Engineer: What is the target?

Analyst: It is a STAS domain-containing protein from Streptomyces, possibly one domain of a longer chain.

Engineer: And the site? We start from a 94-residue helical minibinder.

Target: MDRQTVGSVNRGRLRVGVRTEGRSEIVTVAGELDHHTAELLRAPLDDALEQGRARLVIDCSQLEFCDSTGLNVLLGARLKAEAAGGGVHLVSMLPVVARVFEITGADAVFTVHGSMEDALTD

Starting binder: SSRRERIRRLVERRLENFVERLAALFERQQGRRLTREERRRIERRFGPAFREVLVELQGEADGASDAEFEEAERLARRLFDALFDIVRELLERQ

Predicted starting complex, target first:
């Protein structure tokens, strides 16, 4: 066992929490969403969709980075959610991630909200 | 300063690389070479955004320690690498 006092790829670079609120499945993401961590998000999104919860709200307020692998997870969830009559909502993106989404045009692909309140009343 | 010039070179190289890679992607999708005018349109679409990042990075470099600057430079390279891959994913799925 390594004594990892300087942080490593395996020390929780992404944390994912899930809660239900009304008709929405709220999925909180914190840290970096990339090829190392993408499965940590894909699995609970797939689980929610398999349970018939197709209105997915992704709380991005602690999401610090997102690469193309992370985007691919979100796009896949969007496709499945929309096929089930729901959708994917991205909430409260931090400036770095929001800038990446704006430059690439990814922000036009998703429903984006500035606050959780807006996402839950939509 | 030399930090500002280093950042300028970094961003210019990344924009050039981004334009070339995106043009190559379009050429594969269309089965033809892009014209000079089509390549210029790519540069006009994305150049302003890269220049905005340039100005921001140059501002952050002022007053940073050497370690802070090196970390910012590493994060910027990671950001630029992600931009092309994200655009590619969006184009291939749309």
């Amino acid at each position: 066992m390594d004594r990892q006092t300087v942080g490593s790829v395996n020390r929780g670079r992404l944390r994912v929490g899930v809660r239900t609120e009304g008709r929405s499945e709220i999925v909180t993401v914190a840290g970096e969403l990339d090829h190392h961590t993408a499965e940590l998000l894909r699995a609970p999104l797939d689980d929610a969709l398999e349970q018939g919860r197709a209105r997915l709200v992704i709380d991005c307020s602690q999401l610090e980075f997102c690469d193309s692998t992370g985007l691919n997870v979100l796009l896949g969830a969007r496709l499945k959610a929309e096929a089930a009559g729901g959708g994917v909502h991205l909430v409260s993106m931090l400036p770095v991630v929001a800038r990446v989404f704006e430059i690439t045009g990814a922000d036009a692909v998703f429903t984006v909200h500035g606050s959780m309140e807006d996402a839950l009343t939509d | 300063s030399s930090r500002r010039e280093r950042i300028r070179r970094l961003v210019e190289r990344r924009l050039e690389n981004f334009v070339e890679r995106l043009a190559a992607l379009f050429e594969r999708q269309q089965g033809r070479r892009l014209t000079r005018e089509e390549r210029r349109r790519i540069e006009r679409r994305f150049g302003p955004a890269f220049r905005e990042v340039l100005v921001e990075l140059q501002g952050e470099a002022d007053g940073a320690s050497d370690a802070e600057f090196e970390e910012a430079e590493r994060l910027a390279r990671r950001l630029f690498d992600a931009l092309f891959d994200i655009v590619r994913e969006l184009l291939e799925r749309q």

Analyst: The binder's second and third helices lie against the target's helical stretches around Ser68 to Leu75 and Arg99 to Ala106, with loop residues Glu32, Asp34 and Phe65 to one side. Nothing here is measured: every structure and every effect on binding is a model's prediction.

Engineer: What happens with the binder's glutamine 29 to leucine, alanine 49 to tyrosine and glutamate 60 to glutamine?

Analyst: Computed binding goes up sharply, and this mutant becomes the baseline. Ala49, on the second helix, touched the target's Ile103; the larger tyrosine lies against Arg99 and Val100. The binder's Arg45 gains a hydrogen bond to the target's Glu102 backbone, while its Glu56 loses a salt bridge to Arg99. Positions 29 and 60 make no lasting target contact, so tyrosine is the likeliest contributor, though it isn't isolated.

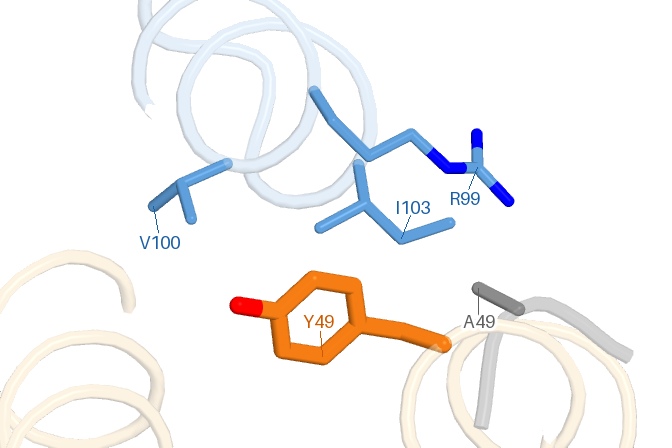
Alanine 49 to tyrosine beside Arg99, Val100 and Ile103, with the old side chain gray, the new one orange and target residues blue. The close-ups each come from a single predicted structure, whose polar contacts are dashed; the text counts only contacts that most of the models share.

Engineer: How about aspartate 85 to histidine, glutamate 89 to glutamine and arginine 93 to alanine, on the third helix?

Analyst: The predicted effect is strongly negative. Position 85 still only grazes the target's Ser68, and Gln89 keeps glutamate's hydrogen bond to the target's Asn72. Alanine, however, cannot reach the target's Asn72 and Leu75 as Arg93 did. That is the visible loss, although the other changes may contribute.

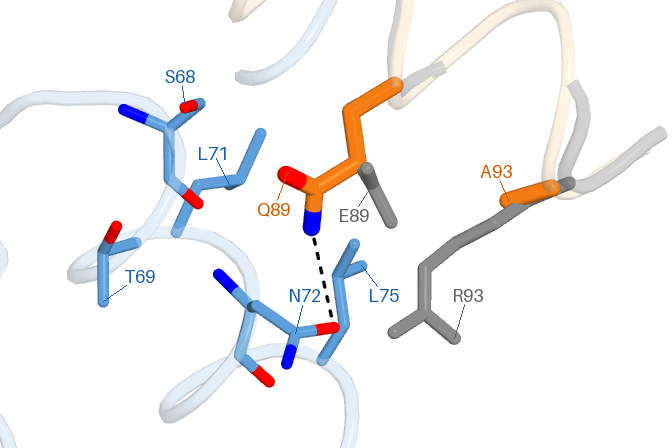
Glutamate 89 to glutamine and arginine 93 to alanine, near the target's Ser68, Asn72 and Leu75.

Engineer: And glutamate 89 to aspartate alone?

Analyst: Computed binding goes down. Aspartate still hydrogen-bonds to the target's Asn72 but, being one carbon shorter, no longer rests against it. The hydrogen bond alone apparently isn't enough.

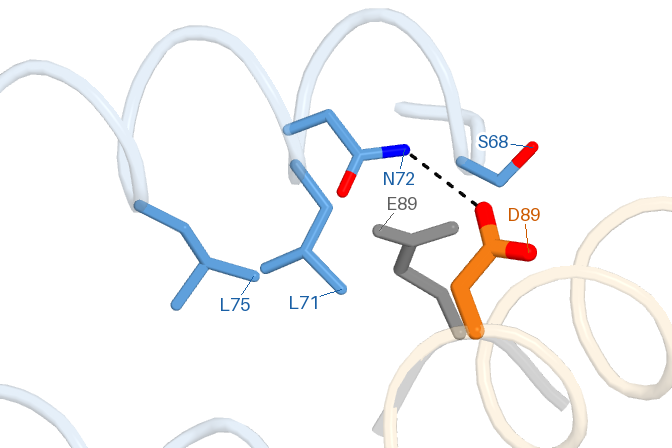
Glutamate 89 to aspartate, with the target's Leu71, Asn72 and Leu75.

Engineer: What about glutamate 89 to arginine?

Analyst: Here too the predicted effect is negative. Arginine keeps both the hydrogen bond and the packing with the target's Asn72, but the binder's Arg93 loses its own bond to that residue. Two positive side chains a helical turn apart may get in each other's way.

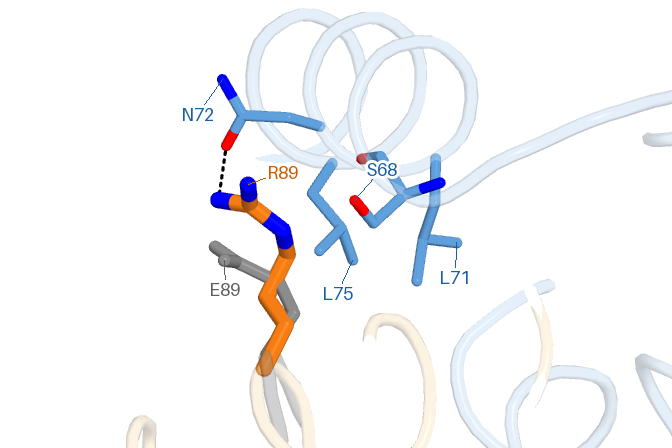
Glutamate 89 to arginine, with the target's Ser68, Asn72 and Leu75.

Engineer: Take phenylalanine 26 to arginine, glutamate 70 to arginine and arginine 78 to alanine.

Analyst: Computed binding goes down a long way. Arg78, on the third helix, formed salt bridges with the target's Glu32 and Asp34; alanine retains only the contact with Phe65. Losing that charge pairing is a plausible cause, though the changes at 26 and 70, away from the target, could affect the binder's fold.

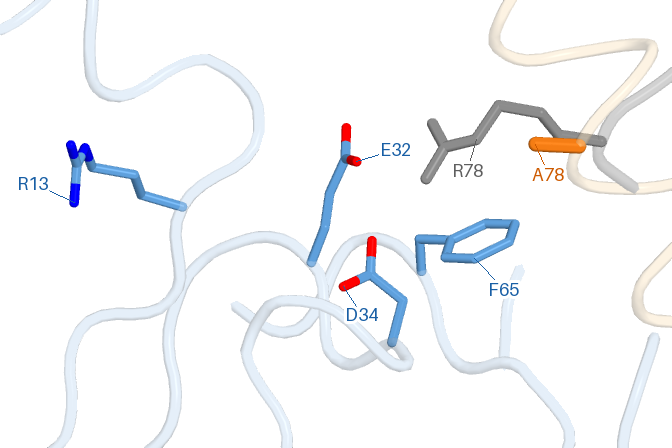
Arginine 78 to alanine, near the target's Glu32, Asp34 and Phe65.

Engineer: What does glutamate 89 to leucine do?

Analyst: The predicted effect is positive, and Leu89 joins the baseline. It gives up the hydrogen bond to the target's Asn72 but nestles against Ser68, Leu71, Asn72 and Leu75. Since aspartate and arginine kept that bond and fared worse, covering this partly nonpolar patch seems to matter more.

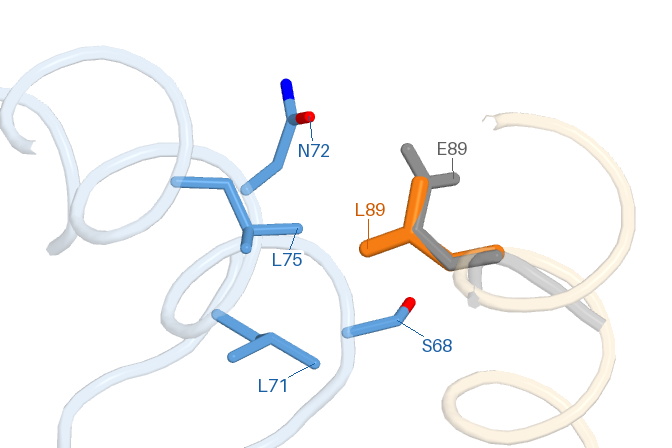
Glutamate 89 to leucine, among the target's Ser68, Leu71, Asn72 and Leu75.

Engineer: And phenylalanine 46 to leucine?

Analyst: That has a large negative predicted effect. The ring, on the second helix, rested on the target's Ile103, and the smaller leucine falls short. The binder's Tyr49 picks up contact with Ile103, apparently without compensating. Being hydrophobic seems insufficient here without the ring's reach.

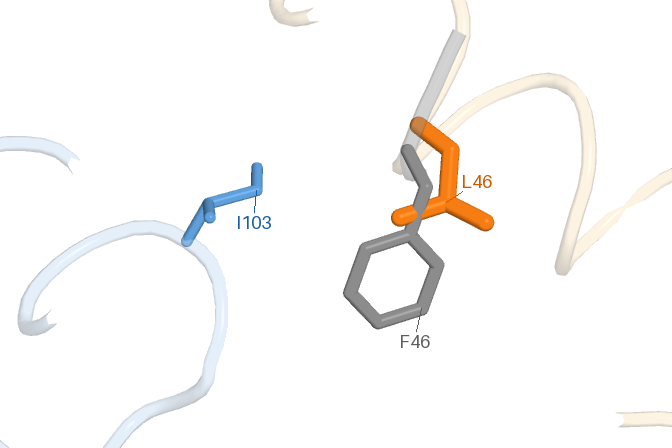
Phenylalanine 46 to leucine, beside the target's Ile103.

Engineer: How do arginine 45 to asparagine, isoleucine 86 to leucine and arginine 93 to lysine fare together?

Analyst: Computed binding goes down steeply. Asn45 lacks arginine's hydrogen bonds to the target's Glu102 and Ile103 backbone. Leu86, branched differently from isoleucine, keeps the target's Asp67, Ser68 and Leu71 but loses Thr104, as does the binder's Leu83. Lys93 still bonds to the target's Asn72 but leaves Leu75. With losses in several places, no single change can be blamed.

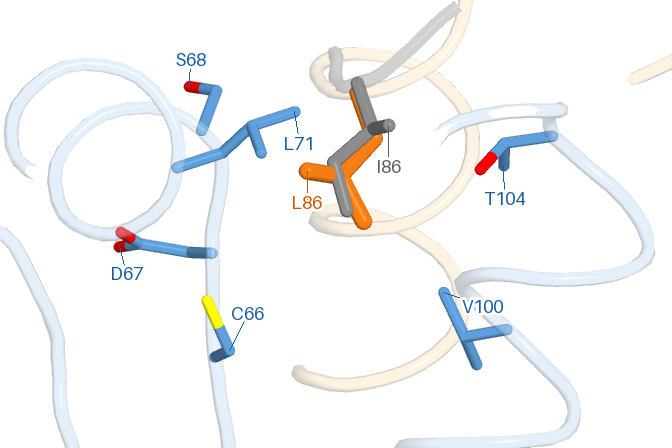
Isoleucine 86 to leucine, with the target's Asp67, Ser68, Leu71 and Thr104.

Engineer: What about arginine 45 to isoleucine, arginine 78 to phenylalanine and aspartate 85 to threonine?

Analyst: The predicted effect is heavily negative. The mutant has no reliable placement on the target, so its contacts are unknown. Chemically, isoleucine cannot supply Arg45's side-chain hydrogen bonds, and phenylalanine cannot replace Arg78's charge beside the target's Glu32 and Asp34. Asp85 hardly met the target.

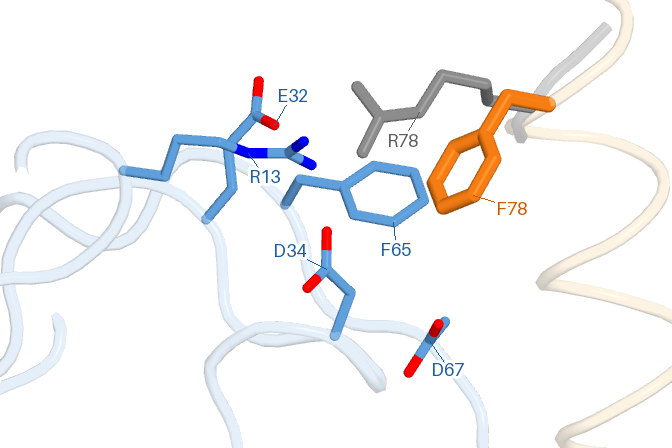
Arginine 78 to phenylalanine, overlaid on the baseline's pose near the target's Glu32, Asp34 and Phe65.

Engineer: Consider glutamate 52 to glycine, arginine 78 to alanine and isoleucine 86 to arginine.

Analyst: Computed binding goes down by a wide margin, again without a trustworthy pose. The changes remove Glu52's partnership with the target's Arg99 and Arg78's with the acidic pair, and put a charge where Ile86 sat against the target's Leu71 and Thr104. Glycine also tends to weaken helices. Any of these could be responsible.

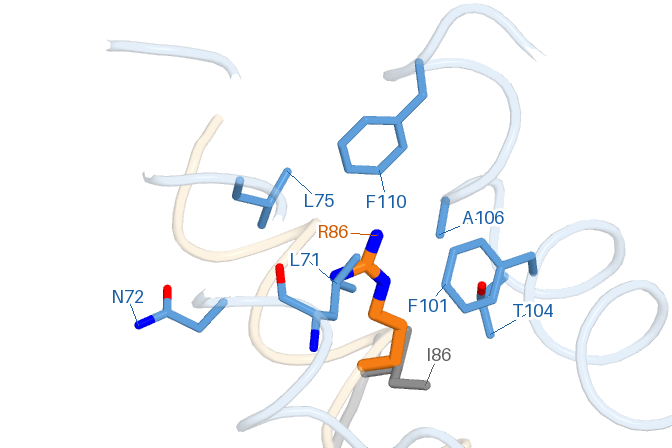
Isoleucine 86 to arginine, overlaid on the baseline's pose near the target's Leu71, Phe101 and Thr104.

Engineer: And glutamate 12 to aspartate, phenylalanine 26 to lysine and leucine 83 to valine?

Analyst: Computed binding goes up, and all three enter the baseline. Leu83, on the third helix, touched only the target's Thr104; valine meets Val100, Ile103 and Thr104. Its compact shape may seat better, even though the binder's Tyr49 slips off Val100 and its Leu90 off Thr104. The first-helix changes stay clear of the target, but their share can't be separated.

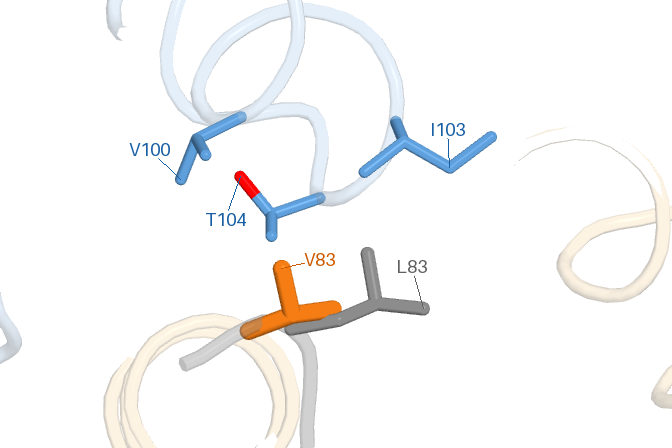
Leucine 83 to valine, facing the target's Val100, Ile103 and Thr104.

Engineer: What comes of arginine 45 to methionine, leucine 89 to phenylalanine and leucine 90 to isoleucine?

Analyst: A negative predicted effect. Met45 loses the backbone hydrogen bonds and only brushes the target's Ile103. Phe89 covers leucine's patch plus the target's Ser68, while Ile90 keeps the target's Ala106 but loses Leu71. Poorer fit at 90 is one possible explanation.

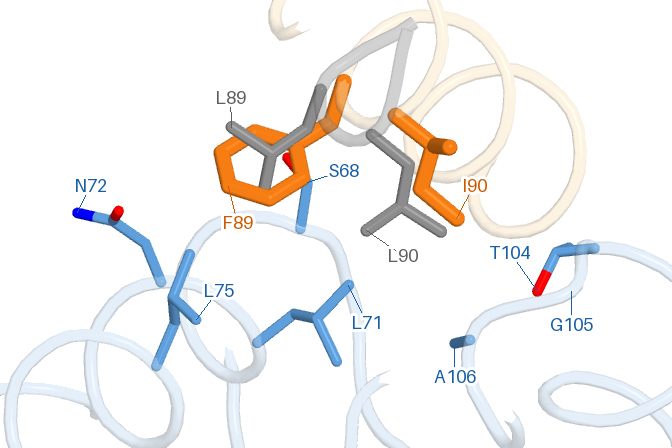
Leucine 89 to phenylalanine and leucine 90 to isoleucine, near the target's Leu71, Leu75 and Ala106.

Engineer: What about arginine 45 to glutamate by itself?

Analyst: Computed binding is essentially unchanged, so the baseline stands. Glutamate loses the hydrogen bonds to the target's Glu102 and Ile103 backbone and scarcely reaches Ile103. Those bonds therefore look dispensable, which makes them a weak explanation for the earlier declines involving position 45.

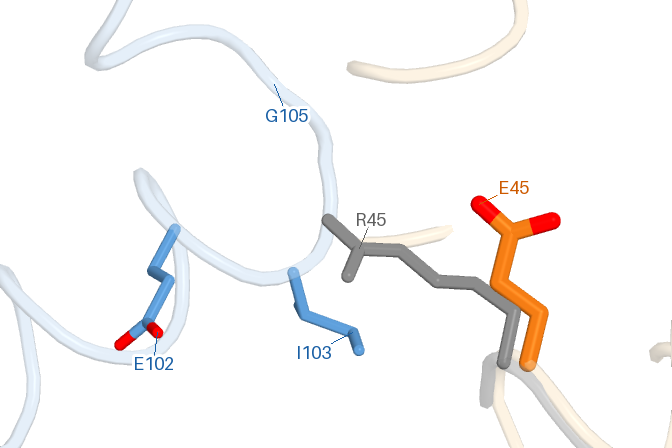
Arginine 45 to glutamate, beside the target's Glu102 and Ile103.

Engineer: And arginine 74 to glycine?

Analyst: The predicted effect is about neutral, and the change isn't kept. Neither side chain holds a contact with the target from this spot on the third helix, and any cost of glycine to the helix doesn't show.

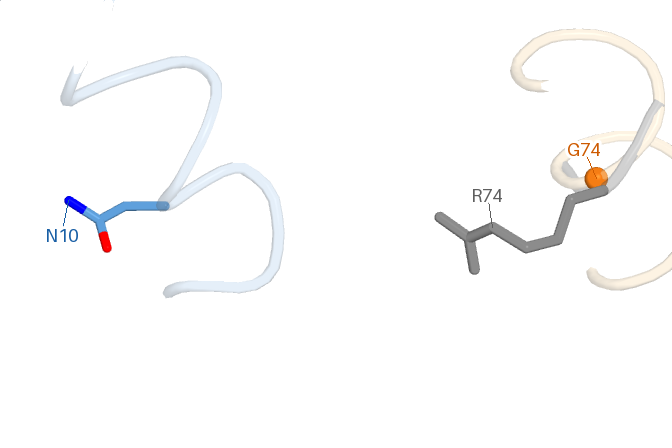
Arginine 74 to glycine, with the target's Asn10.

Engineer: How about glutamine 60 to glutamate, glutamate 68 to lysine and leucine 90 to phenylalanine?

Analyst: Computed binding stays about level, and so the baseline remains. Phe90 adds the target's Leu75 and Val109 to leucine's contacts with Leu71 and Ala106. However, the binder's Leu89 loses Leu71 and Leu75, and its Arg93 loses Leu75. The ring seems to take over surface its neighbors already covered. Binder positions 60 and 68 remain off the interface.

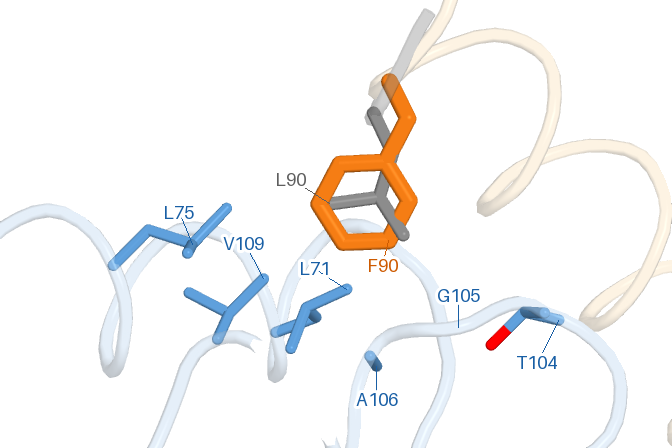
Leucine 90 to phenylalanine, among the target's Leu71, Leu75, Ala106 and Val109.

Engineer: What happens with glutamate 68 to aspartate, arginine 78 to histidine and valine 87 to tryptophan?

Analyst: Computed binding goes down. His78 stays against the target's Phe65 but, being shorter and mostly uncharged, forms no salt bridges with Glu32 and Asp34. Trp87 touches only the target's Thr104, as valine did, and Asp68 makes no steady contact. The binder's Arg45 also loses some contacts. The missing charge at 78 is a likely contributor.

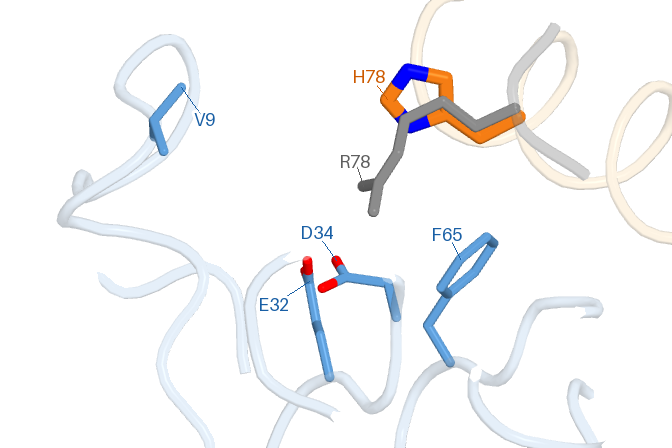
Arginine 78 to histidine, near the target's Glu32, Asp34 and Phe65.

Engineer: And arginine 78 to isoleucine, alanine 82 to glutamate and leucine 90 to methionine?

Analyst: The predicted effect is large and negative. Ile78 loses both the salt bridges and the target's Phe65. Glu82 reaches Phe65 but brings a negative charge close to the target's Asp67, where alanine sat neutrally. Met90 trades the target's Leu71 for Val109, and the binder's Leu79 and Val83 lose Val96 and Thr104 respectively. Charge mismatch and looser packing may both contribute.

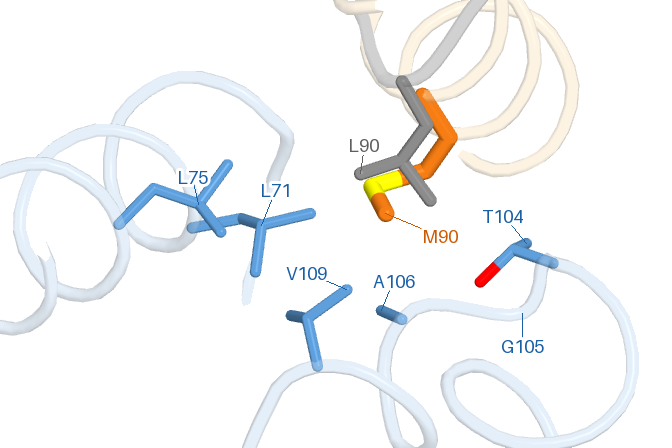
Leucine 90 to methionine, with the target's Leu71, Ala106 and Val109.

Engineer: Which design comes out best overall?

Analyst: The baseline carrying Asp12, Lys26, Leu29, Tyr49, Gln60, Val83 and Leu89. Its computed binding is far above the start's, and its interface is predicted with confidence.

Its sequence is: SSRRERIRRLVDRRLENFVERLAALKERLQGRRLTREERRRIERRFGPYFREVLVELQGQADGASDAEFEEAERLARRLFDAVFDIVRLLLERQ

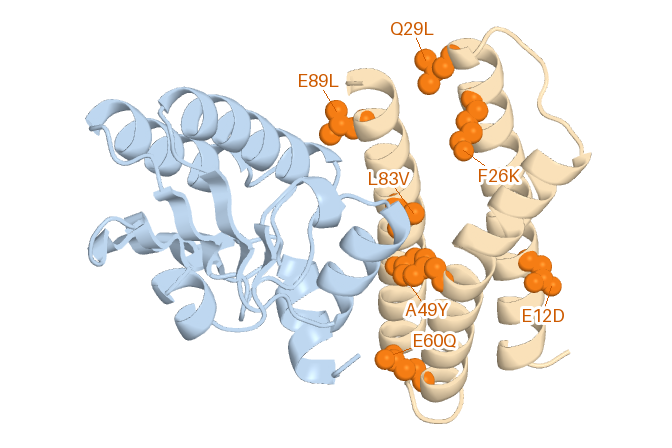
The final complex, with the target pale blue, the binder pale orange and side chains that differ from the start as orange spheres.

Engineer: So what does this target want from a binder?

Analyst: The predictions favor a well-fitted nonpolar face flanked by complementary charges. On the binder's second helix, that means phenylalanine at 46 against the target's Ile103, with Tyr49 and Glu52 beside Arg99. On the third, it means compact Val83 against the target's Val100, Ile103 and Thr104, Ile86 spanning Asp67 to Thr104, and leucines at 89 and 90 around Leu71, with Arg93 reaching Leu75. They also favor arginine at 78 facing the target's Glu32 and Asp34: every mutant replacing it fares worse, although each carries other changes.

Single changes back Phe46 and Leu89 most directly and suggest that positions 45 and 74 are tolerant. The predictions argue against shrinking 46 or putting a charge at 89 and, less directly, against an acid at 82, a charge at 86, alanine at 93, or extra bulk that merely displaces a neighbor.